# Side-chain swaps in a nanobody against a bacterial S4 domain protein

A glutamine on a β-strand stands out at this site, reached by both framework and loop residues of the starting nanobody. It belongs to the target, a bacterial RNA-binding S4 domain-containing protein. All structures and binding effects here are computed, and nothing has been measured.

Target sequence: MRLDQFLQKTGIVKRRSLAKEICDRGQVEIGGRSAKAAHEVSPKDILKVKFHDRRCTYTVLGIPQGNVKKEDRVKYAQLTSEERFHEE

Starting nanobody: QVQLQESGGGLVQAGGSLRLSCAASGSNYSILMMGWYRQAPGKEREQVAGILSSGKTNYADSVKGRFTISRDNDTVYLQMNSLKPEDTAVYYCAAVAAPISNPNSPELYWGQGTQVTVSS

The two are predicted to dock like this:
Amino acid sequence: MRLDQFLQKTGIVKRRSLAKEICDRGQVEIGGRSAKAAHEVSPKDILKVKFHDRRCTYTVLGIPQGNVKKEDRVKYAQLTSEERFHEE
Amino acid sequence: QVQLQESGGGLVQAGGSLRLSCAASGSNYSILMMGWYRQAPGKEREQVAGILSSGKTNYADSVKGRFTISRDNDTVYLQMNSLKPEDTAVYYCAAVAAPISNPNSPELYWGQGTQVTVSS
């Protein structure tokens, strides 16, 4: 599954187009390296996603085979840390 | 399949402590994550704490500093300190586990829940 699709299906990013944009800007890292939107996600990957106000780290537990219900998102990605960068 | 058995719930006064336990049983599965969720009446089920097979932990903001998740083999514990009335809920153990024969296809398992009631 493409990284941008994974981010959207798991609800890490709300829209597929935004997921592609943040990947293309280098805001998503896998294994300490920026990953492009077309990157194939694998189980055990550690995703670091930089948002405007925070960086979130997710561990990939599995790859969805179709649409993902909100209650099932935990099957595929687990938030493991959150670091906020405020202007303060 | 994986089966989860919770224990340790009950009634406690505000400021008190409880320790929940959850034993996972089953064969031919690899447990990737275990955690605790809670559901209060009229609210959605929310994650309280999780622990990955790597030992990495995470907590909801509402319980950070008060609750500690730990694991010993396939038993997970939740130490709940400084309990508040708003912690009153049914607490569910959850596990994400993949079949050894198909490690890319995780499945989600739930316990039956244990009631935690915090009185003022």

Numbering runs sequentially along each chain, without an antibody scheme. Each round swaps nanobody residues in the baseline, the best design so far.

## L32I and L52R

What do these swaps do to leucines resting on target Leu61 (from CDR1) and on target Thr59 and Gln78 (from CDR2)?

Predicted affinity is far lower, and the model cannot place the variant reliably. Isoleucine is a modest change, so the long, charged arginine is the likelier cause.

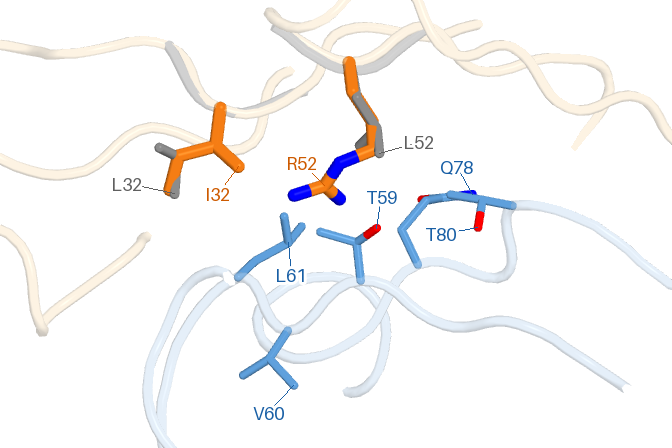
L32I and L52R overlaid on the baseline pose near target Thr59, Leu61 and Gln78, with old side chains gray, new ones orange and target residues blue. In every panel, a dashed line is a polar contact in that particular model; the text goes by what most predictions agree on, which may be fewer bonds.

## L52H and P106I

How does histidine at 52 fare when CDR3's Pro106, lying against target Gly62, Lys75 and Tyr76, becomes isoleucine?

The pair comes out far behind in the prediction, with no dependable pose. A polar ring may suit Leu52's spot poorly, and losing proline may loosen the loop.

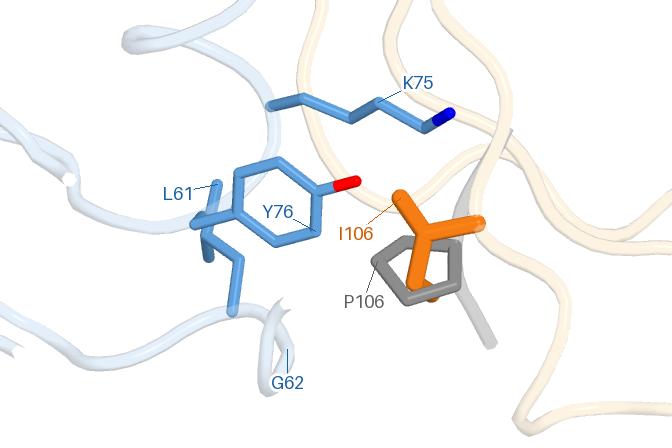
P106I near target Gly62, Lys75 and Tyr76.

## L52S and L108K

What if Leu52 shrinks to serine and CDR3's Leu108, touching target Val74 and Lys75, becomes lysine?

Binding is expected to suffer greatly, and the docking is uncertain. Serine offers little nonpolar surface, and the new lysine could repel target Lys75.

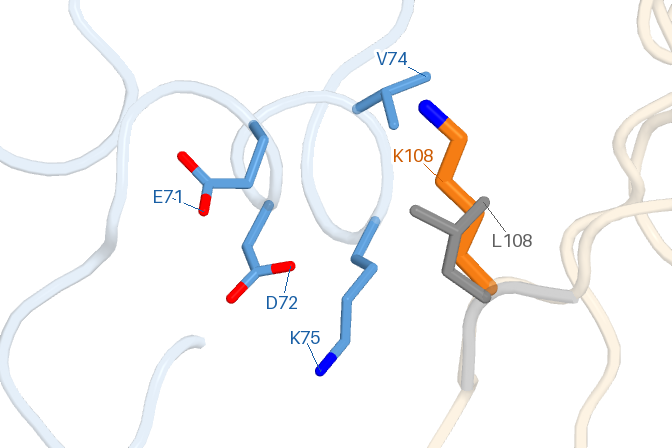
L108K overlaid on the baseline pose near target Val74 and Lys75.

## L52F and L108D

How do an aromatic ring and an acid fare in place of the same leucines?

They are predicted to be very harmful, leaving no clear binding mode. Phenylalanine may be too bulky. Aspartate complements target Lys75 in charge, but probably cannot cover its hydrocarbon stem as leucine does.

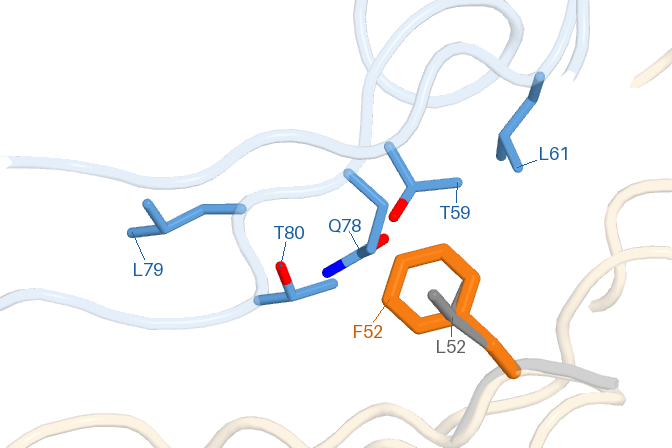
L52F overlaid on the baseline pose near target Thr59 and Gln78.

## N104L and P106T

What follows from replacing Pro106 along with CDR3's Asn104, which only grazes target Pro43, Gly62 and Ile63?

The swaps are predicted to be harmless but no gain, so the baseline stays. Leu104 settles against target Pro43, and Thr106 hydrogen-bonds to the backbone of target Lys75, perhaps offsetting the lost proline packing.

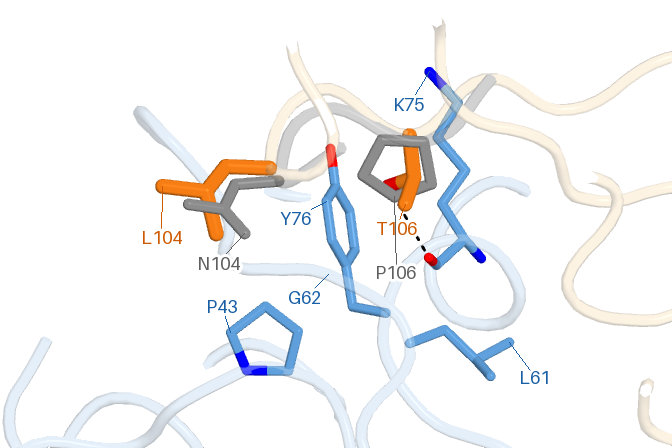
N104L and P106T near target Pro43, Gly62 and Lys75.

## N58G and L108G

What do glycines do in place of Leu108 and CDR2's Asn58, which hydrogen-bonds to target Gln78 and touches Thr80?

The variant is much less likely to bind, by the model, and its position is unresolved. Removing both side chains probably strips support from separate parts of the interface.

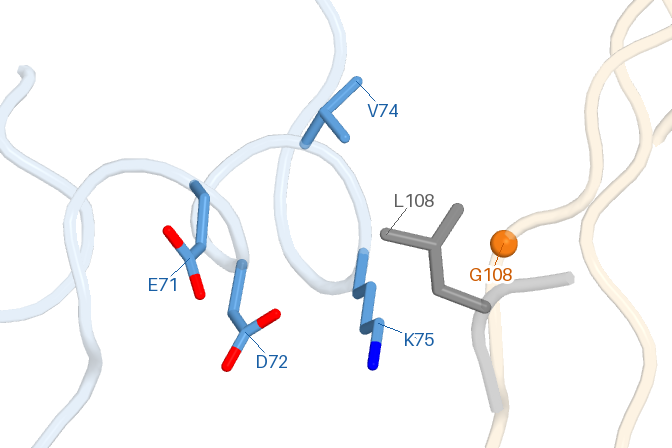
L108G near target Val74 and Lys75.

## L32P and E107R

What happens with proline in place of Leu32, on target Leu61, and arginine in place of CDR3's Glu107, which brushes target Lys75?

This is expected to hurt badly, and no trustworthy complex emerges. Proline may distort CDR1, while arginine brings a positive charge toward the target's lysine.

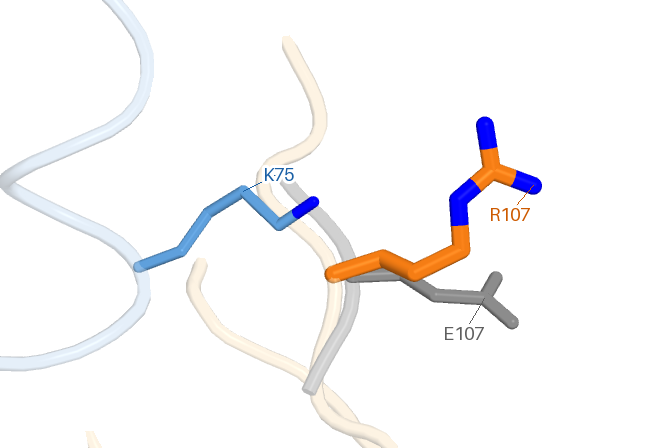
E107R overlaid on the baseline pose near target Lys75.

## L52Q and N58R

How do longer polar side chains serve at Leu52 and Asn58, which together meet target Thr59, Gln78 and Thr80?

Predicted affinity falls steeply, and the pose is unreliable. Both can form hydrogen bonds, but these strands may prefer compact side chains that sit close.

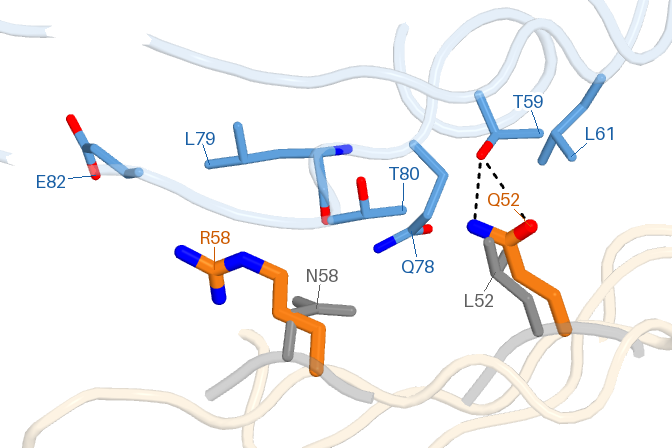
L52Q and N58R near target Thr59, Gln78 and Thr80.

## V96Y and N104S

What if CDR3's Val96, against target Leu61 and Lys75, grows to tyrosine while the lightly engaged Asn104 becomes serine?

The prediction puts this variant far behind, without a settled placement. Tyrosine plausibly crowds a space that valine fits, though serine may contribute.

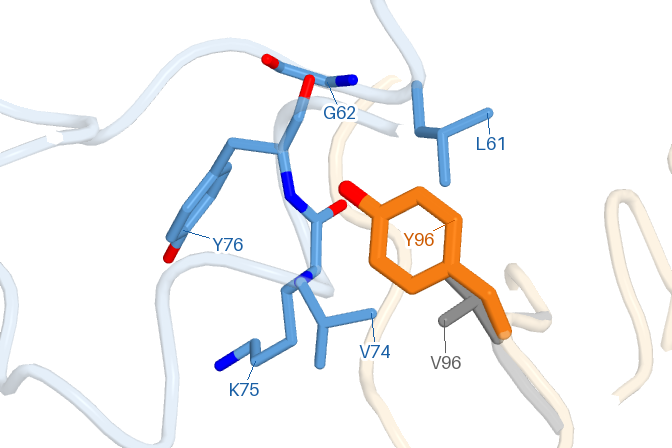
V96Y overlaid on the baseline pose near target Leu61 and Lys75.

## S54D and K56T

What comes of swapping CDR2's Ser54, which has no lasting target contact, and Lys56, which leans on target Thr80?

Predicted affinity is higher, and both swaps enter the baseline. Thr56 keeps the Thr80 contact, Asp54 stays unengaged, and the nanobody's Asp61 now lies near the like-charged target Glu82. These contacts do not explain the gain.

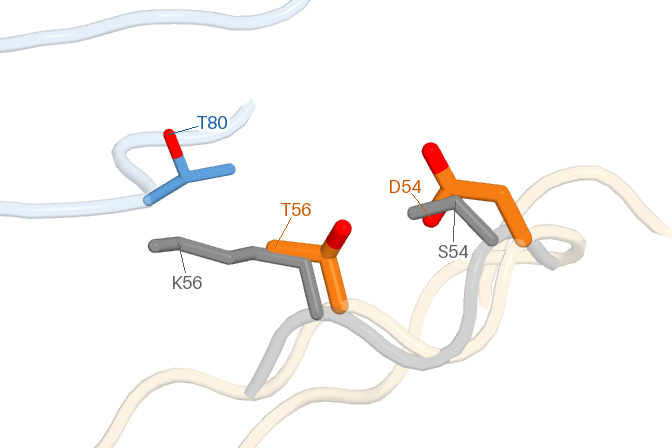
S54D and K56T, with target Thr80.

## M33L and N58I

How do branched hydrocarbons fare at CDR1's Met33, against target Gln78, and at Asn58, which now touches target Leu79 and Thr80 and hydrogen-bonds to Leu79's backbone?

They come out ahead in the prediction and are carried forward. Leu33 reaches target Leu61 and Gln78, while Ile58 covers Gln78 and Thr80. The nanobody's Asn104 gains contact with target Ile63, its Leu52 leaves Gln78, and its Asp61 no longer sits near Glu82. Better nonpolar packing may outweigh the lost hydrogen bond.

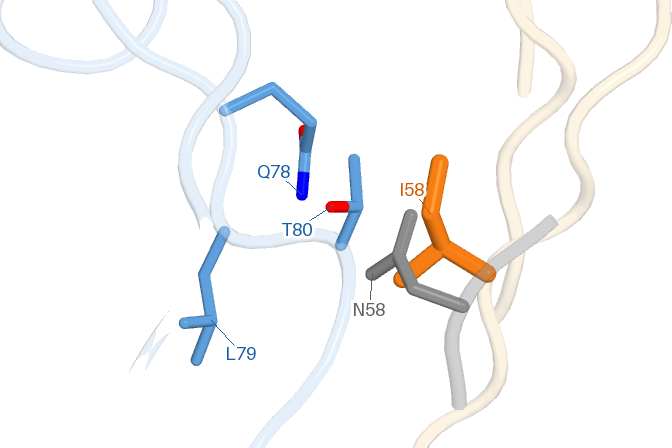
N58I near target Gln78, Leu79 and Thr80.

## L32F and L52F

What do phenylalanines do in place of Leu32, on target Leu61, and Leu52, on target Thr59?

The model makes binding far less likely and finds no convincing arrangement. Both positions stay nonpolar, so size or shape is the probable obstacle.

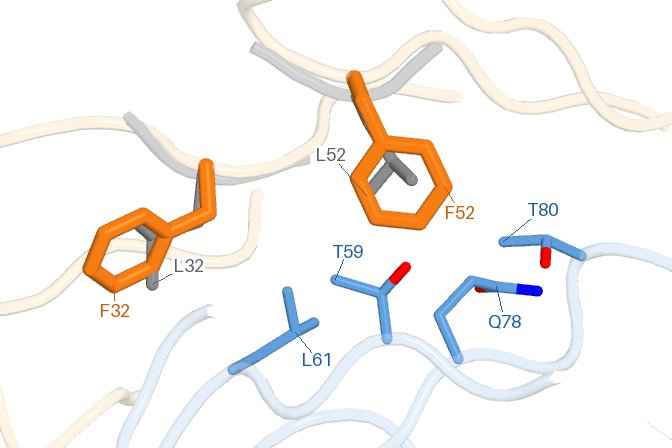
L32F and L52F overlaid on the baseline pose near target Thr59 and Leu61.

## L33Q and T56S

What if Leu33, against target Leu61 and Gln78, becomes glutamine, and Thr56, on target Thr80, becomes serine?

The pair is predicted to be very harmful. Gln33 hydrogen-bonds to Gln78, but both it and the nanobody's Val96 lose target Leu61, and Ser56 lets go of Thr80. The new bond apparently cannot repay the lost packing.

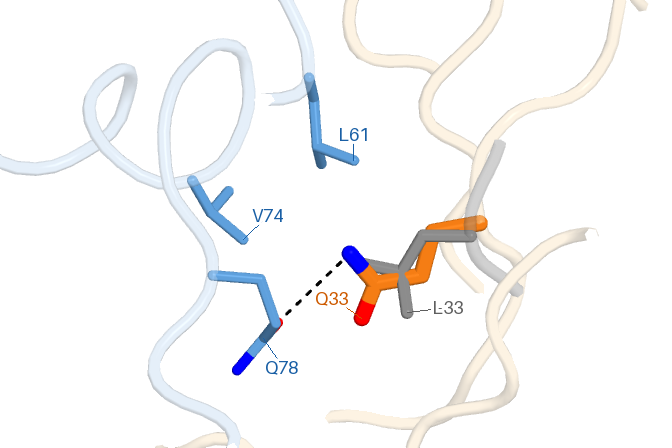
L33Q near target Leu61 and Gln78.

## L32R and P106L

How does arginine at Leu32's spot on target Leu61 combine with leucine for Pro106, beside target Gly62, Lys75 and Tyr76?

Predicted affinity drops sharply. Arg32 touches Leu61 and hydrogen-bonds to its backbone, while Leu106 keeps proline's partners, adds Leu61 and bonds to Lys75 through its own backbone. However, the nanobody's Leu33 leaves target Gln78, and its Asn104 loses packing and a backbone hydrogen bond with target Ile63. The larger side chains may displace their neighbors.

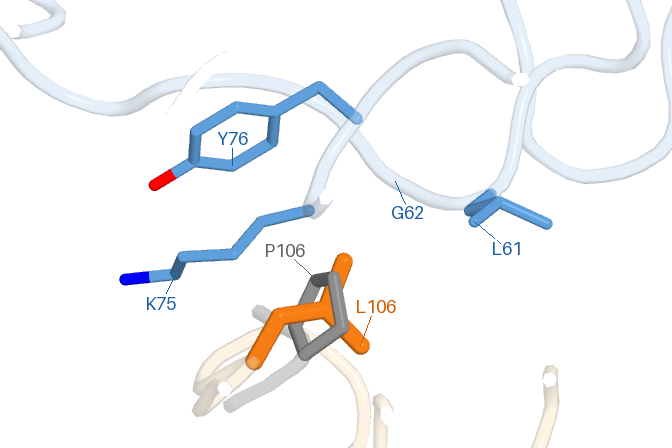
P106L near target Leu61, Gly62, Lys75 and Tyr76.

## L32N and I58L

What happens when Leu32, on target Leu61, becomes asparagine and Ile58, spanning target Gln78 and Thr80, becomes leucine?

The swaps are expected to hurt. Asn32 trades packing for a hydrogen bond to Leu61's backbone, and Leu58 keeps only Gln78. Either loss of nonpolar contact could be responsible.

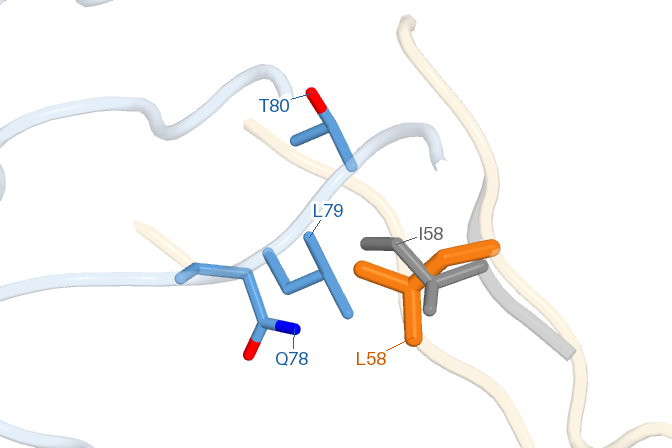
I58L near target Gln78 and Thr80.

## L52K and L108G

How do lysine for Leu52, on target Thr59, and glycine for Leu108, on target Lys75, turn out?

They fall far behind in the prediction, with no reliable docking. Each removes a leucine's branched surface, a loss the interface seems to tolerate poorly.

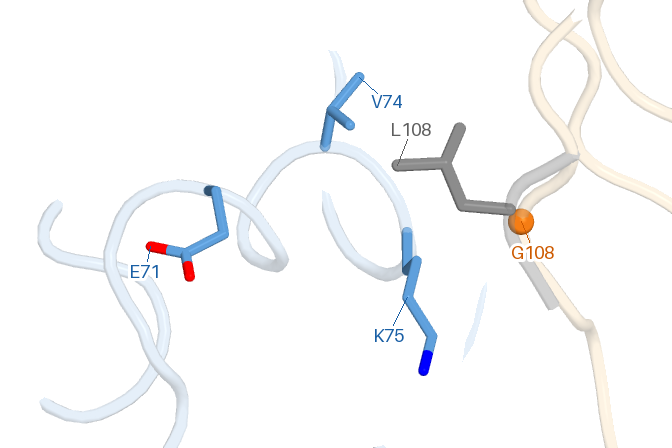
L108G overlaid on the baseline pose near target Val74 and Lys75.

## L32V and P106T

What if Leu32, on target Leu61, shortens to valine while Pro106, against target Gly62, Lys75 and Tyr76, becomes threonine?

This is predicted to be helpful, and both swaps join the baseline. Val32 keeps Leu61, while Thr106 touches Gly62 and hydrogen-bonds to Lys75's backbone. Compact side chains may seat the loops better. P106T gave no predicted gain alongside N104L, so the credit cannot be assigned to one swap.

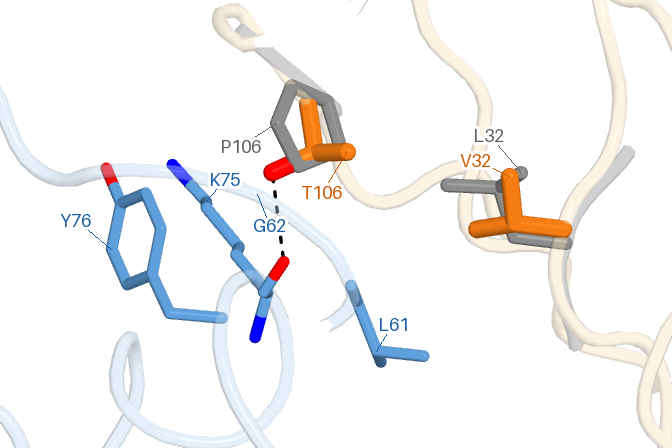
L32V and P106T near target Leu61, Gly62 and Lys75.

## E107L and L108G

What follows from replacing Glu107, now in a salt bridge with target Lys75, and Leu108, which rests on that lysine?

Binding is far less likely, by the model, and the pose is uncertain. The swaps remove both a charge partner and nonpolar cover for Lys75, which probably explains the drop.

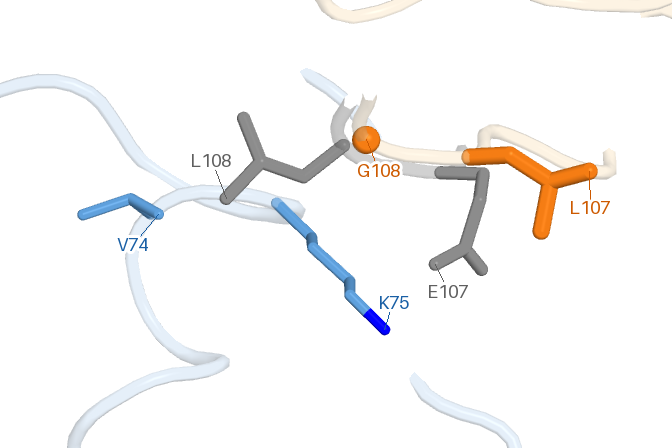
E107L and L108G overlaid on the baseline pose near target Val74 and Lys75.

## The resulting nanobody

The best design carries L32V, M33L, S54D, K56T, N58I and P106T. It comes out far ahead of the start in the prediction, with a confidently modelled interface.

Its sequence: QVQLQESGGGLVQAGGSLRLSCAASGSNYSIVLMGWYRQAPGKEREQVAGILSDGTTIYADSVKGRFTISRDNDTVYLQMNSLKPEDTAVYYCAAVAAPISNPNSTELYWGQGTQVTVSS

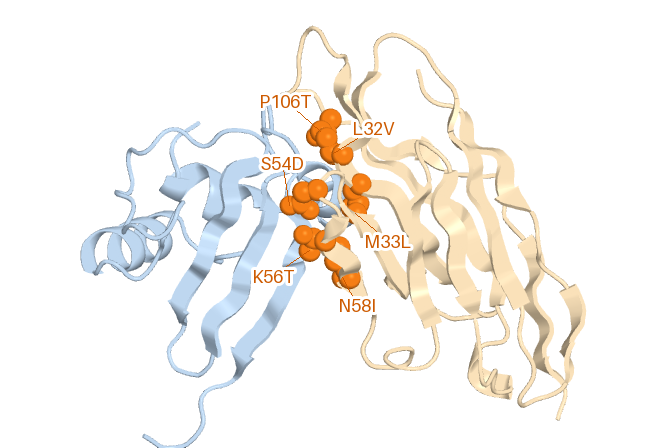
The whole complex, with the target pale blue, the nanobody pale orange and side chains that differ from the start as orange spheres.

## What does this target want from a binder?

The predictions favor compact, mostly nonpolar side chains over the target's strands and adjoining loop. Nanobody Val32 and Val96 meet target Leu61, Leu52 covers Thr59, Leu33 and Ile58 meet Gln78, and Ile58 and Thr56 cover Thr80.

Polar contacts are favored at particular spots. The nanobody's framework Gln47 hydrogen-bonds to target Gln78, and its Asn104 pairs backbone to backbone with Ile63. Target Lys75 takes a hydrogen bond to its backbone from Thr106, a salt bridge from Glu107, and packing from Val96 and Leu108.

Because swaps come in pairs, single-position lessons remain inferences. Still, every variant replacing Leu52 or Leu108 falls far behind in the prediction. The model also argues against bulky residues at 32 or 96, positive charge near target Lys75, and trading nonpolar packing at 32 or 33 for a hydrogen bond.